The target was the Protein INAPERTURATE POLLEN 1 homolog from Poaceae.

Target sequence: MPRPPPPPPPGRGAPGARRPMREFFAAWLSTLRSPLLPLLRRALSSSSSSSSGGWDDPLSSAAAAVEAHFQAHWSALDAAARQDPAQAVSAGDWRSPLELPFLWVGDLHPSLVTSLLRSLSPSPRLLAATDRVDRRIRAAVPSISDRLRRVQEAFISAEVSGAADVEAFLEELKDVALDANRLRRGVLSELVAAAGGYQAALFLEALSRFVLSMHDPEVLRRFDQCRASPGS

Starting minibinder sequence: MEKTFEEFYEETFGNIEEQLGLSVDEPIEQYRMNKAMIDVVLLLKEIEGEGLSPEEINAKIRQVFIENNASDETWEKFEKLKLDPANQ

The predicted pose of the binder on its target:
């Protein structure tokens, strides 16, 4: 039996996958690049002159918009996992070669987020939160990875005996992908809350810049040039 | 002085490896193994009922691993899973 056709593009009235992930991610990157990151950068540049409070503050509003944008990305991945878990977990055709070393269960490894935050701020309170989140990652990542491995091994065992069930495999794959994204959501949410204010905005700016750079062909060319340069 | 993207990229990858106890290449090979396994499942569904011999099927599976740039070590891990008595 041939592979089923790809799911229809998401639409205003269509349930399930809201967009093919390639089209969604291109739009998502475009929105992050403009206007979200420039707005956050402008708010950062003017924040030292500002007495801020609440969500009406331009810096808080820009940071919240960027965090929500990342949360929306994981919501789209969850929708993709419900429609086509194989595409969601294998990271499909929307990933950059620069992302490969960081990929885990369909998206970037959550330790990228804590590593980035450590590189930006030594605040003892924020470091303590970062350490706590890293402990959660160290517990959850192996557990989810082991479950993925067991799903694959069970399929192989069933295939050898002629009892393999592709639909059961895909259902388990879906659940693994959803759990991975739940971890990612929680990691970002907890770190943004712990950083607060100006530090959260700096962190979200850096995260946005890093994500955008991994999808920039000019960055890829420079990266390849660095590695290809002869030792002189 | 501000870090270049390249400096941050290498530092971040090193931090992930150190924190998780993985080599620089191990996350890439784990990704490749996982993707190859998923592609094998989809391949087996696609070729169901075509009457291919076990040798033809194994050749197609090997090709999936090759197309995913999986190392010979990763292929050997897959083959060991097929032969593991716990999986028989």
């Amino acid at each position: 039996m041939p592979r089923p056709p790809p799911p229809p593009p998401p639409g205003r009235g269509a349930p399930g996958a809201r967009r093919p992930m390639r089209e969604f991610f291109a739009a998502w990157l475009s929105t992050l690049r403009s206007p979200l990151l420039p707005l956050l950068r402008r708010a950062l540049s003017s924040s030292s002159s500002s007495s801020s409070g609440g969500w009406d503050d331009p810096l808080s509003s820009a940071a919240a918009a960027v965090e929500a944008h990342f949360q929306a990305h994981w919501s789209a991945l969850d929708a993709a996992a419900r429609q086509d878990p194989a595409q969601a977990v294998s990271a499909g055709d929307w990933r950059s070669p620069l992302e490969l070393p960081f990929l885990w269960v369909g998206d970037l490894h959550p330790s990228l987020v804590t590593s980035l935050l450590r590189s930006l701020s030594p605040s003892p309170r924020l470091l303590a939160a970062t350490d706590r989140v890293d402990r959660r990652i160290r517990a959850a990542v192996p557990s989810i990875s082991d479950r993925l491995r067991r799903v694959q091994e069970a399929f192989i065992s069933a295939e050898v005996s002629g009892a393999a069930d592709v639909e059961a495999f895909l259902e388990e794959l879906k659940d693994v992908a959803l759990d991975a994204n739940r971890l990612r959501r929680g990691v970002l949410s907890e770190l943004v809350a712990a950083a607060g204010g100006y530090q959260a905005a700096l962190f979200l700016e850096a995260l946005s810049r890093f994500v955008l750079s991994m999808h920039d062909p000019e960055v890829l060319r420079r990266f390849d040039q660095c590695r290809a340069s002869p030792g002189s | 002085m501000e870090k270049t993207f390249e400096e941050f990229y290498e530092e971040t990858f090193g931090n992930i490896e150190e924190q998780l106890g993985l080599s620089v290449d191990e996350p890439i090979e784990q990704y490749r193994m996982n993707k190859a396994m998923i592609d094998v499942v989809l391949l087996l569904k696609e070729i169901e009922g075509e009457g291919l011999s076990p040798e033809e099927i194994n050749a197609k599976i090997r090709q999936v691993f090759i197309e995913n740039n999986a190392s010979d070590e990763t292929w050997e891990k897959f083959e060991k899973l097929k032969l593991d008595p716990a999986n028989q």

All structures and binding effects described here were computed, not measured.

## Design 1

In the model, E6M, F13H and K45Y together appeared to compromise binding severely. Methionine at binder position 6 still touched target F223 but could not replace the glutamate's salt bridge to R222. H13 set a more polar ring against the target's nonpolar P101 and F102, while Y45 added contact with target P9. Either of the first two changes could have explained the decline. The starting design remained the current lead.

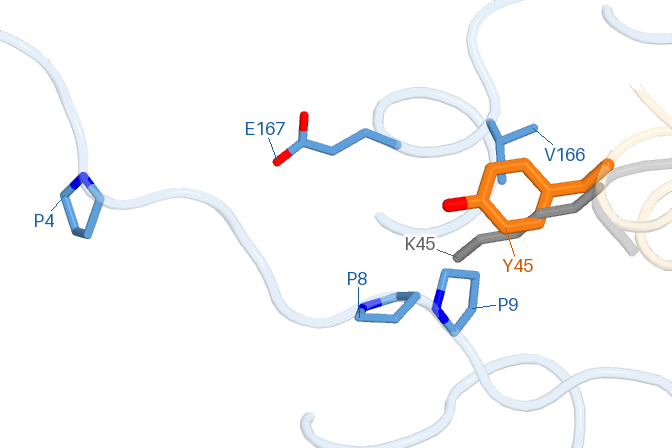
K45Y near target P9, V166 and E167, with the old side chain gray, the new one orange and target residues blue. In every panel, a dashed line is a polar contact in that particular model; some don't hold up in repeat predictions, and the text doesn't count them.

## Design 2

The Y9W, Y31V and E46W substitutions lowered predicted affinity. Both binder tyrosines had made hydrogen bonds to the target backbone, Y9 at L98 and Y31 at S90. Their replacements lost those bonds and much of the surrounding packing, and the binder shifted. A new contact between W46 and target P7 apparently did not compensate.

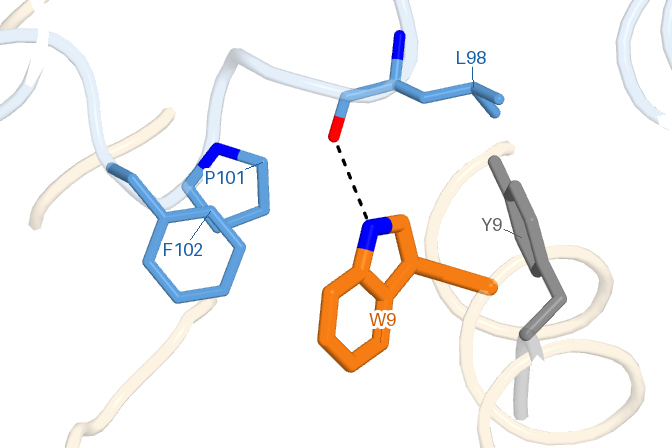
Y9W beside target L98, P101 and F102, with the old binder laid onto the new pose.

## Design 3

When N15S, N34Q and K45W were applied, binding was expected to weaken. W45 spread across target P9, P10, V166 and L170, and Q34 gained a backbone hydrogen bond with target Q152. However, the binder moved, separating its F5 from target F210 and S213 and breaking the salt bridge between its E6 and target R222. Local gains may have been outweighed by distant losses.

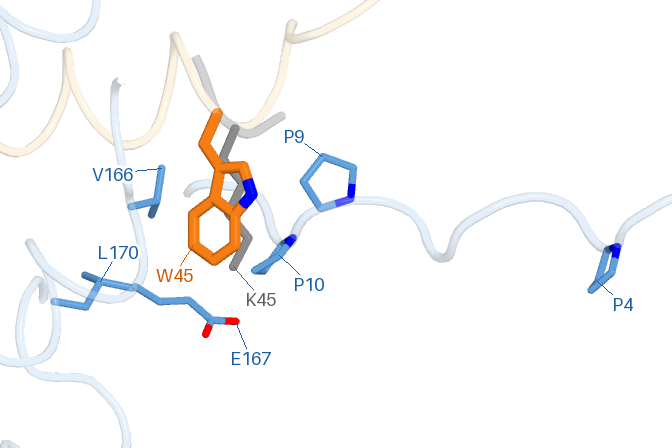
K45W among target P9, P10, V166 and L170.

## Design 4

For predicted binding, I38Y was beneficial. In the binder's third helix, isoleucine had rested against target A86, V89 and L173. Tyrosine lay against A86, Q87 and S90 and hydrogen-bonded to Q87, suggesting that a large ring with a polar tip suited this partly polar patch. The binder also repositioned, bringing its P27 onto target P101 and its N34 onto target V89, so the benefit need not have been purely local. This design became the current lead.

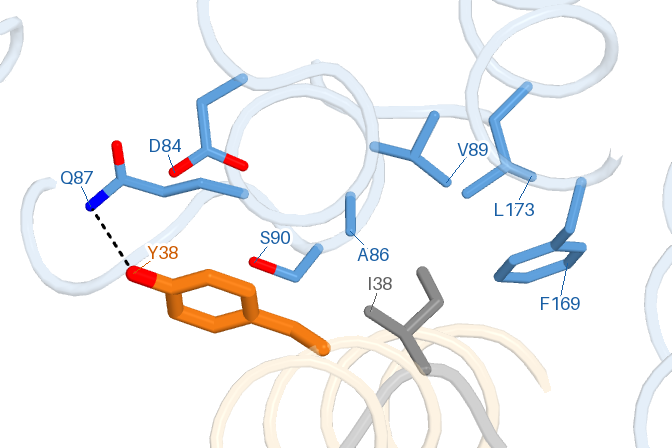
I38Y with target A86, Q87, V89, S90 and L173.

## Design 5

In modelled binding, Y9F with F78L was neither a gain nor a loss relative to the current lead. Lacking the hydroxyl, F9 gave up the hydrogen bond to target L98, though it still touched that residue and traded F102 and F210 for M214. L78 kept contact with target I156 and added V160. The hydrogen bond thus seemed dispensable in this pairing, but neither substitution was kept.

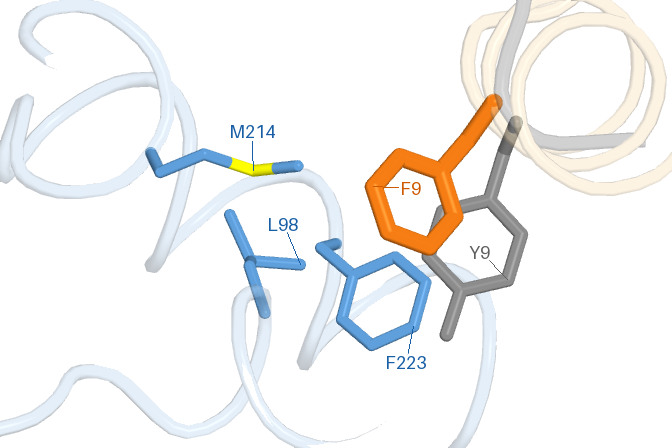
Y9F near target L98, M214 and F223, with the old binder laid onto the new pose.

## Design 6

Introducing E6Y and N34W gave much looser predicted binding. Binder E6 had formed a salt bridge with target R222, while N34 had fitted against target V89 and S90 and hydrogen-bonded to Q152. The variant could not be placed reliably, leaving no new contacts to interpret. Losing the charge pair or crowding the asparagine's site were both plausible causes.

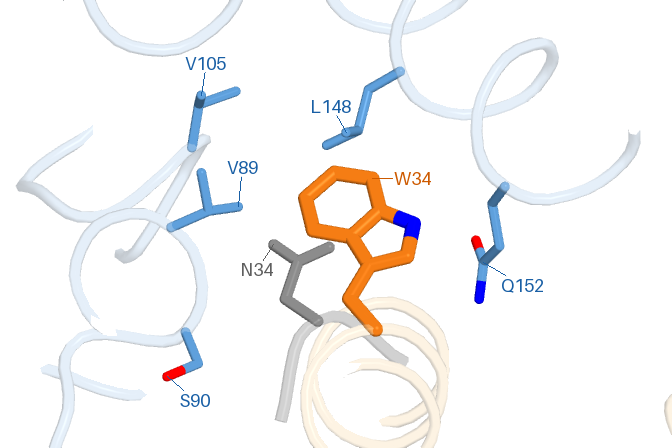
N34W with target V89, S90, L148 and Q152.

## Design 7

By the calculations, Y9L and P27I appeared to impair binding severely. Binder Y9 had engaged target L98, F102 and F210, and binder P27 had touched target P101. Again, no trustworthy arrangement emerged. Since phenylalanine had been tolerated at position 9 while leucine and tryptophan appeared in poorer designs, that site may have preferred a single aromatic ring, although none was tested alone.

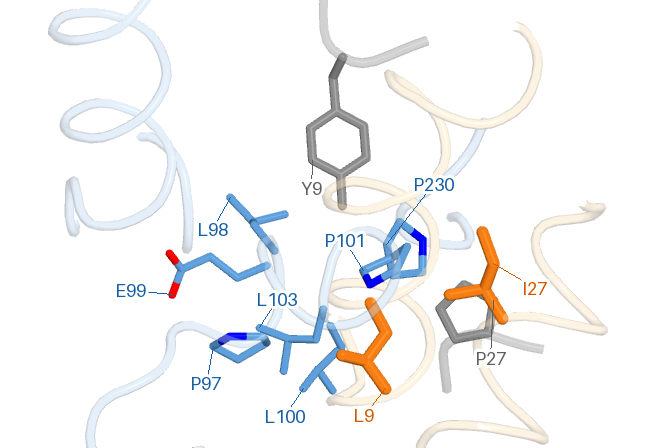
Y9L and P27I near target L98, L100, P101 and L103, with the variant laid onto the earlier design's pose.

## Design 8

The E18Q substitution left predicted affinity about the same. Neither side chain made a lasting contact with the target, which probably explained why removing the charge mattered little. Binder I16 picked up a contact with target H109, but the current lead stayed in place.

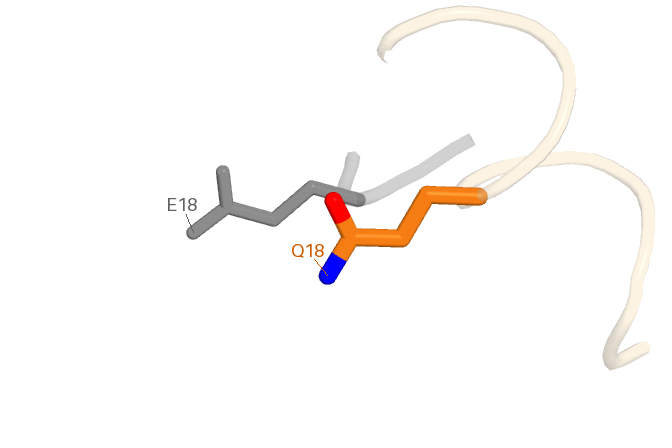
E18Q on the binder, with no target residue close enough to be drawn.

## Design 9

With Q19Y and P27R applied, binding was expected to strengthen. Binder P27 had simply leaned on target P101, whereas arginine hydrogen-bonded to the backbone of P101 and L103. Its long side chain ends in several hydrogen-bond donors, a good match for backbone carbonyls. At binder position 19, a hydrogen bond to target D134 gave way to packing against S115. The contributions were not separated, and both substitutions entered the current lead.

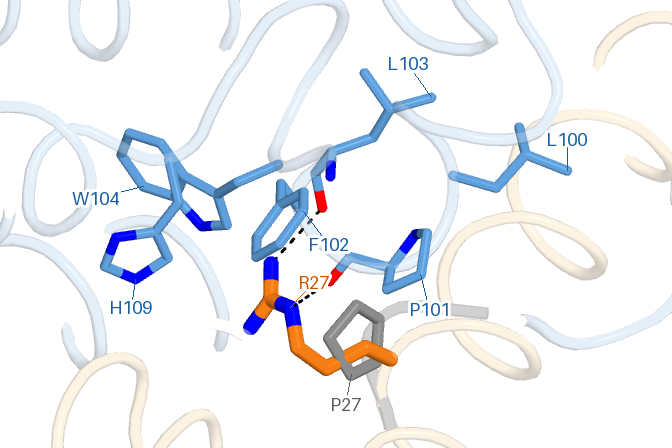
P27R beside target L100, P101, F102 and L103.

## Design 10

For computed binding, F13W was inconsequential. Binder F13 had touched target P2, P4, P101 and F102, of which tryptophan retained only F102. This suggested that contact with F102 mattered more here than contact with the prolines. Phenylalanine was retained.

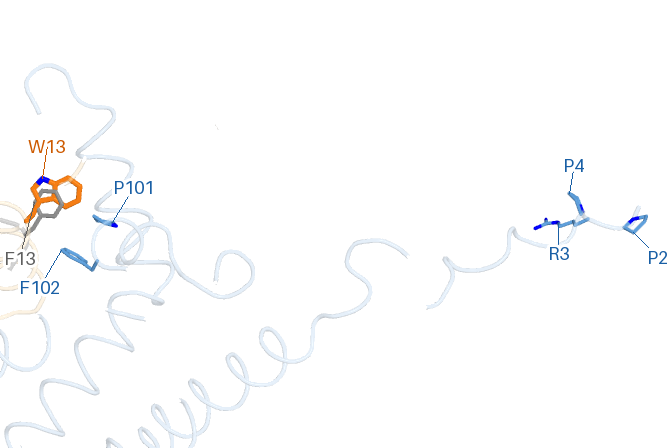
F13W with target P2, P4, P101 and F102.

## Design 11

In predicted binding, the combination of F5E, F13I and L81T was a step backward from the current lead. Binder F5 had covered a largely nonpolar patch of target F210, S213, M214 and V219. Glutamate only grazed V219, and the binder shifted. I13 still met target P101 and F102, and T81 met target E153. The lost packing at position 5 was a plausible cause, since burying a charge is costly.

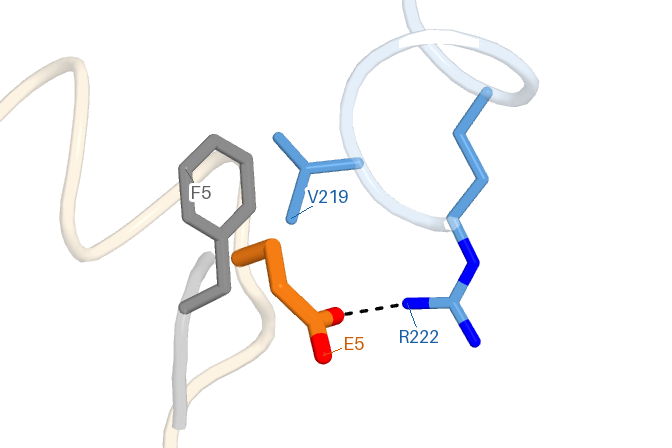
F5E near target V219 and R222, with the old binder laid onto the new pose.

## Design 12

Introducing M37F and P85A gave tighter predicted binding. F37 touched the same target residues as methionine had, Q152, F155, I156 and F169, but its rigid ring may have filled this aromatic site better. In the binder's last helix, A85 settled against target I156 and S157, where proline had made no lasting contact. Either could have helped, and both joined the current lead.

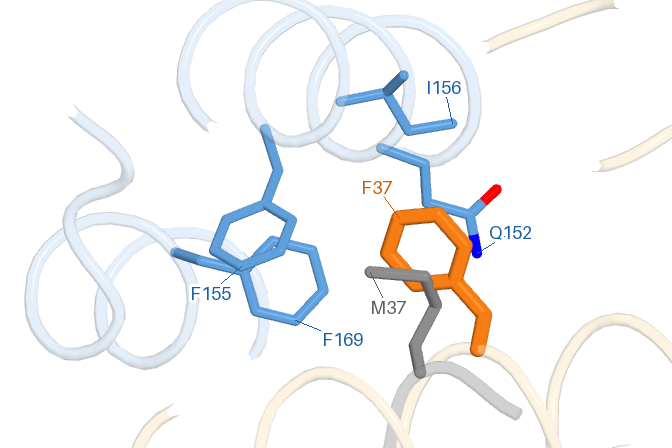
M37F among target Q152, F155, I156 and F169.

## Design 13

In the model, Y19M appeared to be neutral. Methionine kept the tyrosine's contact with target S115 but lost L112, and binder F5 left target P4 and P5. Position 19 seemed not to need a ring, and the current lead was unchanged.

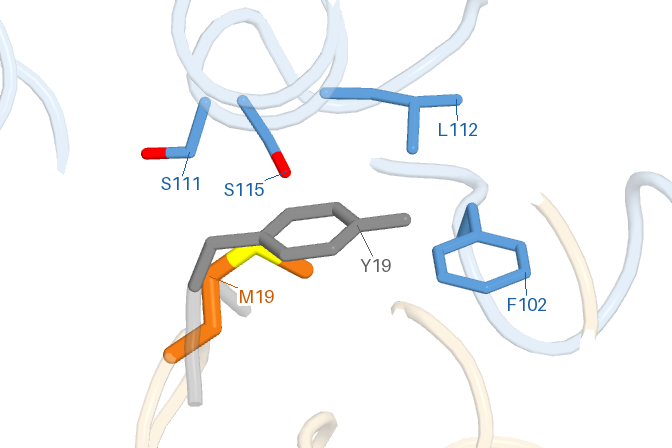
Y19M near target S111, L112 and S115.

## Design 14

The K3G, I28V and R32I substitutions spared predicted affinity. Binder K3 and R32 had only brushed the target, so there was probably little to lose. The shorter V28 lost target P5 but held P101. None was carried forward.

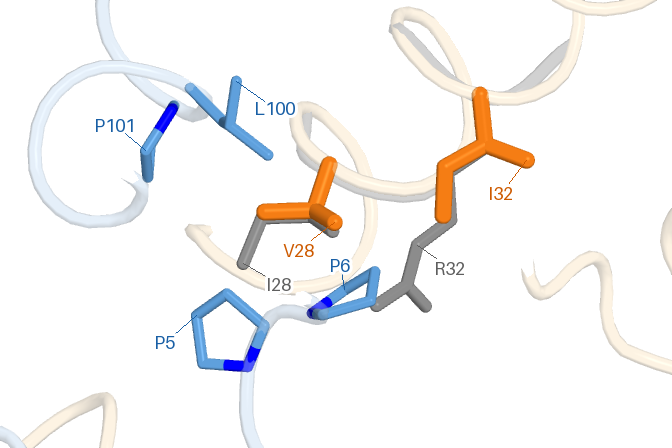
I28V and R32I with target P5, P6, L100 and P101.

## Design 15

When Y19M, D25S and M33Y were combined, binding was expected to strengthen. M19 touched target L112 and S115 as tyrosine had, position 25 still made no lasting contact, and Y33 just reached target Q152. These contacts did not explain the gain. Nearby, binder I16 gained target P101 and binder L20 gained target S111 and L112, hinting at better seating of the second helix. Because Y19M alone had been neutral, the benefit probably required at least one of its companions. All three entered the current lead.

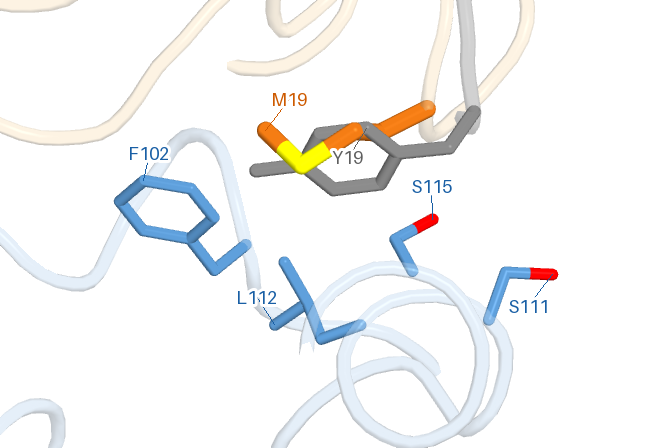
Y19M beside target F102, S111, L112 and S115.

## Design 16

For predicted binding, F5R, M19Q and V64I together made little difference. R5 kept contact with target F223, added C226 and A228, and formed a backbone-to-backbone hydrogen bond with R227. Q19 retained target S115, and I64 lost a marginal contact with target R12. Binder position 5 had by now moved off the target's F210 patch, perhaps explaining why a charge was tolerated here but seemingly not in design 11. The current lead stood.

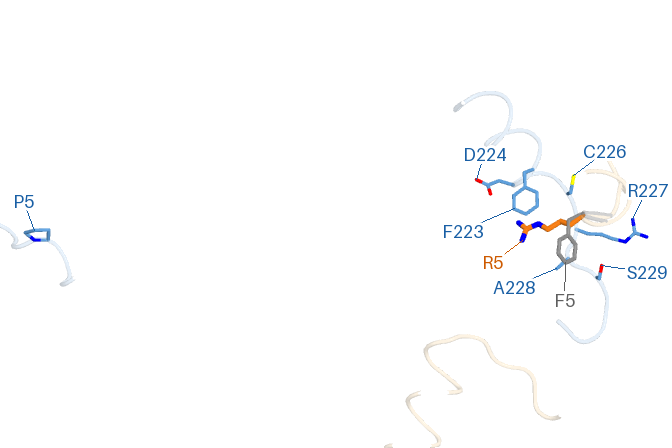
F5R near target F223, C226, R227 and A228.

## Design 17

In modelled binding, K35R with L42F was level with the current lead. R35 stayed against target S90 but lost the lysine's hydrogen bond to the backbone of target P9. F42 kept target L170 and exchanged R12 for A86. These changes were apparently minor or offsetting, and neither was adopted.

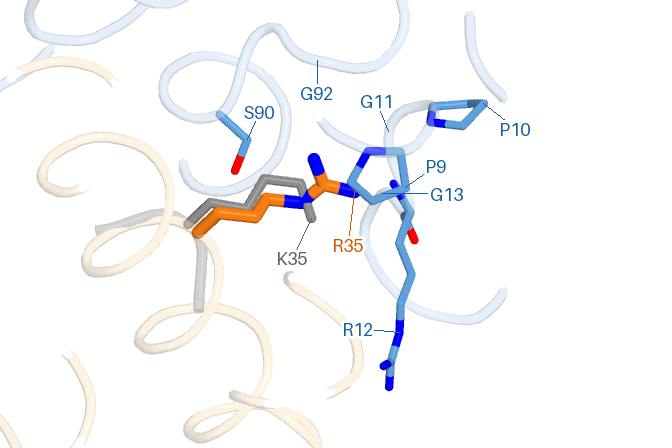
K35R with target P9, R12 and S90.

## Design 18

Introducing L43P and E67D gave looser predicted binding. Binder E67 had formed a salt bridge with target R12, which the shorter aspartate did not maintain despite its identical charge. L43 had barely reached target R12, but proline lacks a backbone amide hydrogen and may have disturbed the binder's third helix. Both substitutions were discarded.

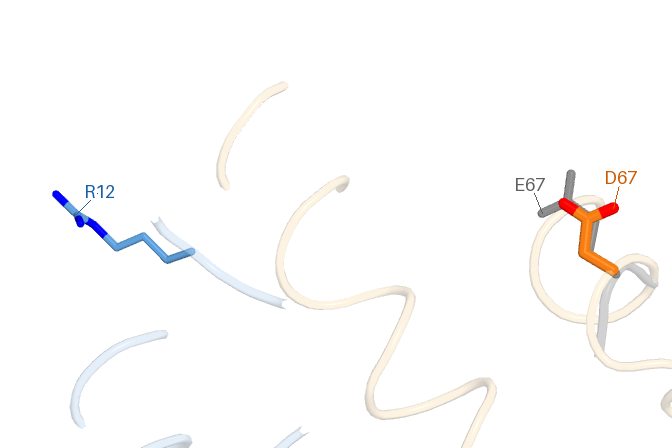
E67D with target R12.

## What the predictions favored

Design 15 was the best overall, with far better predicted binding than the start. It carried Q19M, D25S, P27R, M33Y, M37F, I38Y and P85A.

Final sequence: MEKTFEEFYEETFGNIEEMLGLSVSERIEQYRYNKAFYDVVLLLKEIEGEGLSPEEINAKIRQVFIENNASDETWEKFEKLKLDAANQ

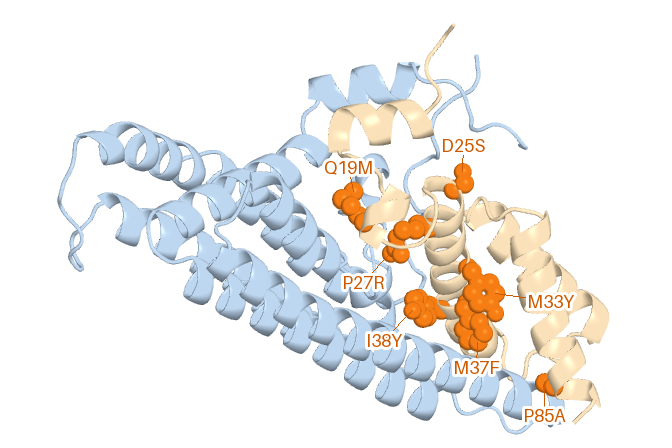
The final complex, with the target pale blue, the binder pale orange and side chains that differ from the start as orange spheres.

The predictions favored a broad nonpolar face supported by hydrogen bonds to the target backbone. On the binder's first two helices, aromatic F8, Y9 and F13 and aliphatic I16 and L20 covered the region around target L98, F102, L112 and F223. On the third helix, R27 and Y31 supplied donors for the target backbone at P101, L103 and S90, and the compact, polar N34 bonded to target Q152.

Further along, the favored designs placed rings at binder positions 37 and 38, which together with V41 met target V89, F155, I156, F169 and L173. Only I38Y improved predicted binding in isolation, and its bond to target Q87 was absent from the final complex, so its packing may have mattered more. A small alanine at binder position 85 fitted against target I156 and S157, while glutamates at 46 and 67 paired with target R12. Binder positions 18 and 19 were permissive.

The warnings were less certain, because every poorer design carried several substitutions. With that limit, the predictions argued against leucine or tryptophan at binder position 9, histidine at 13, valine at 31, larger residues at 34, aromatics at 45 and proline within the third helix. They also disfavored setting an acidic side chain against a nonpolar patch, and removing or shortening a glutamate that held a salt bridge.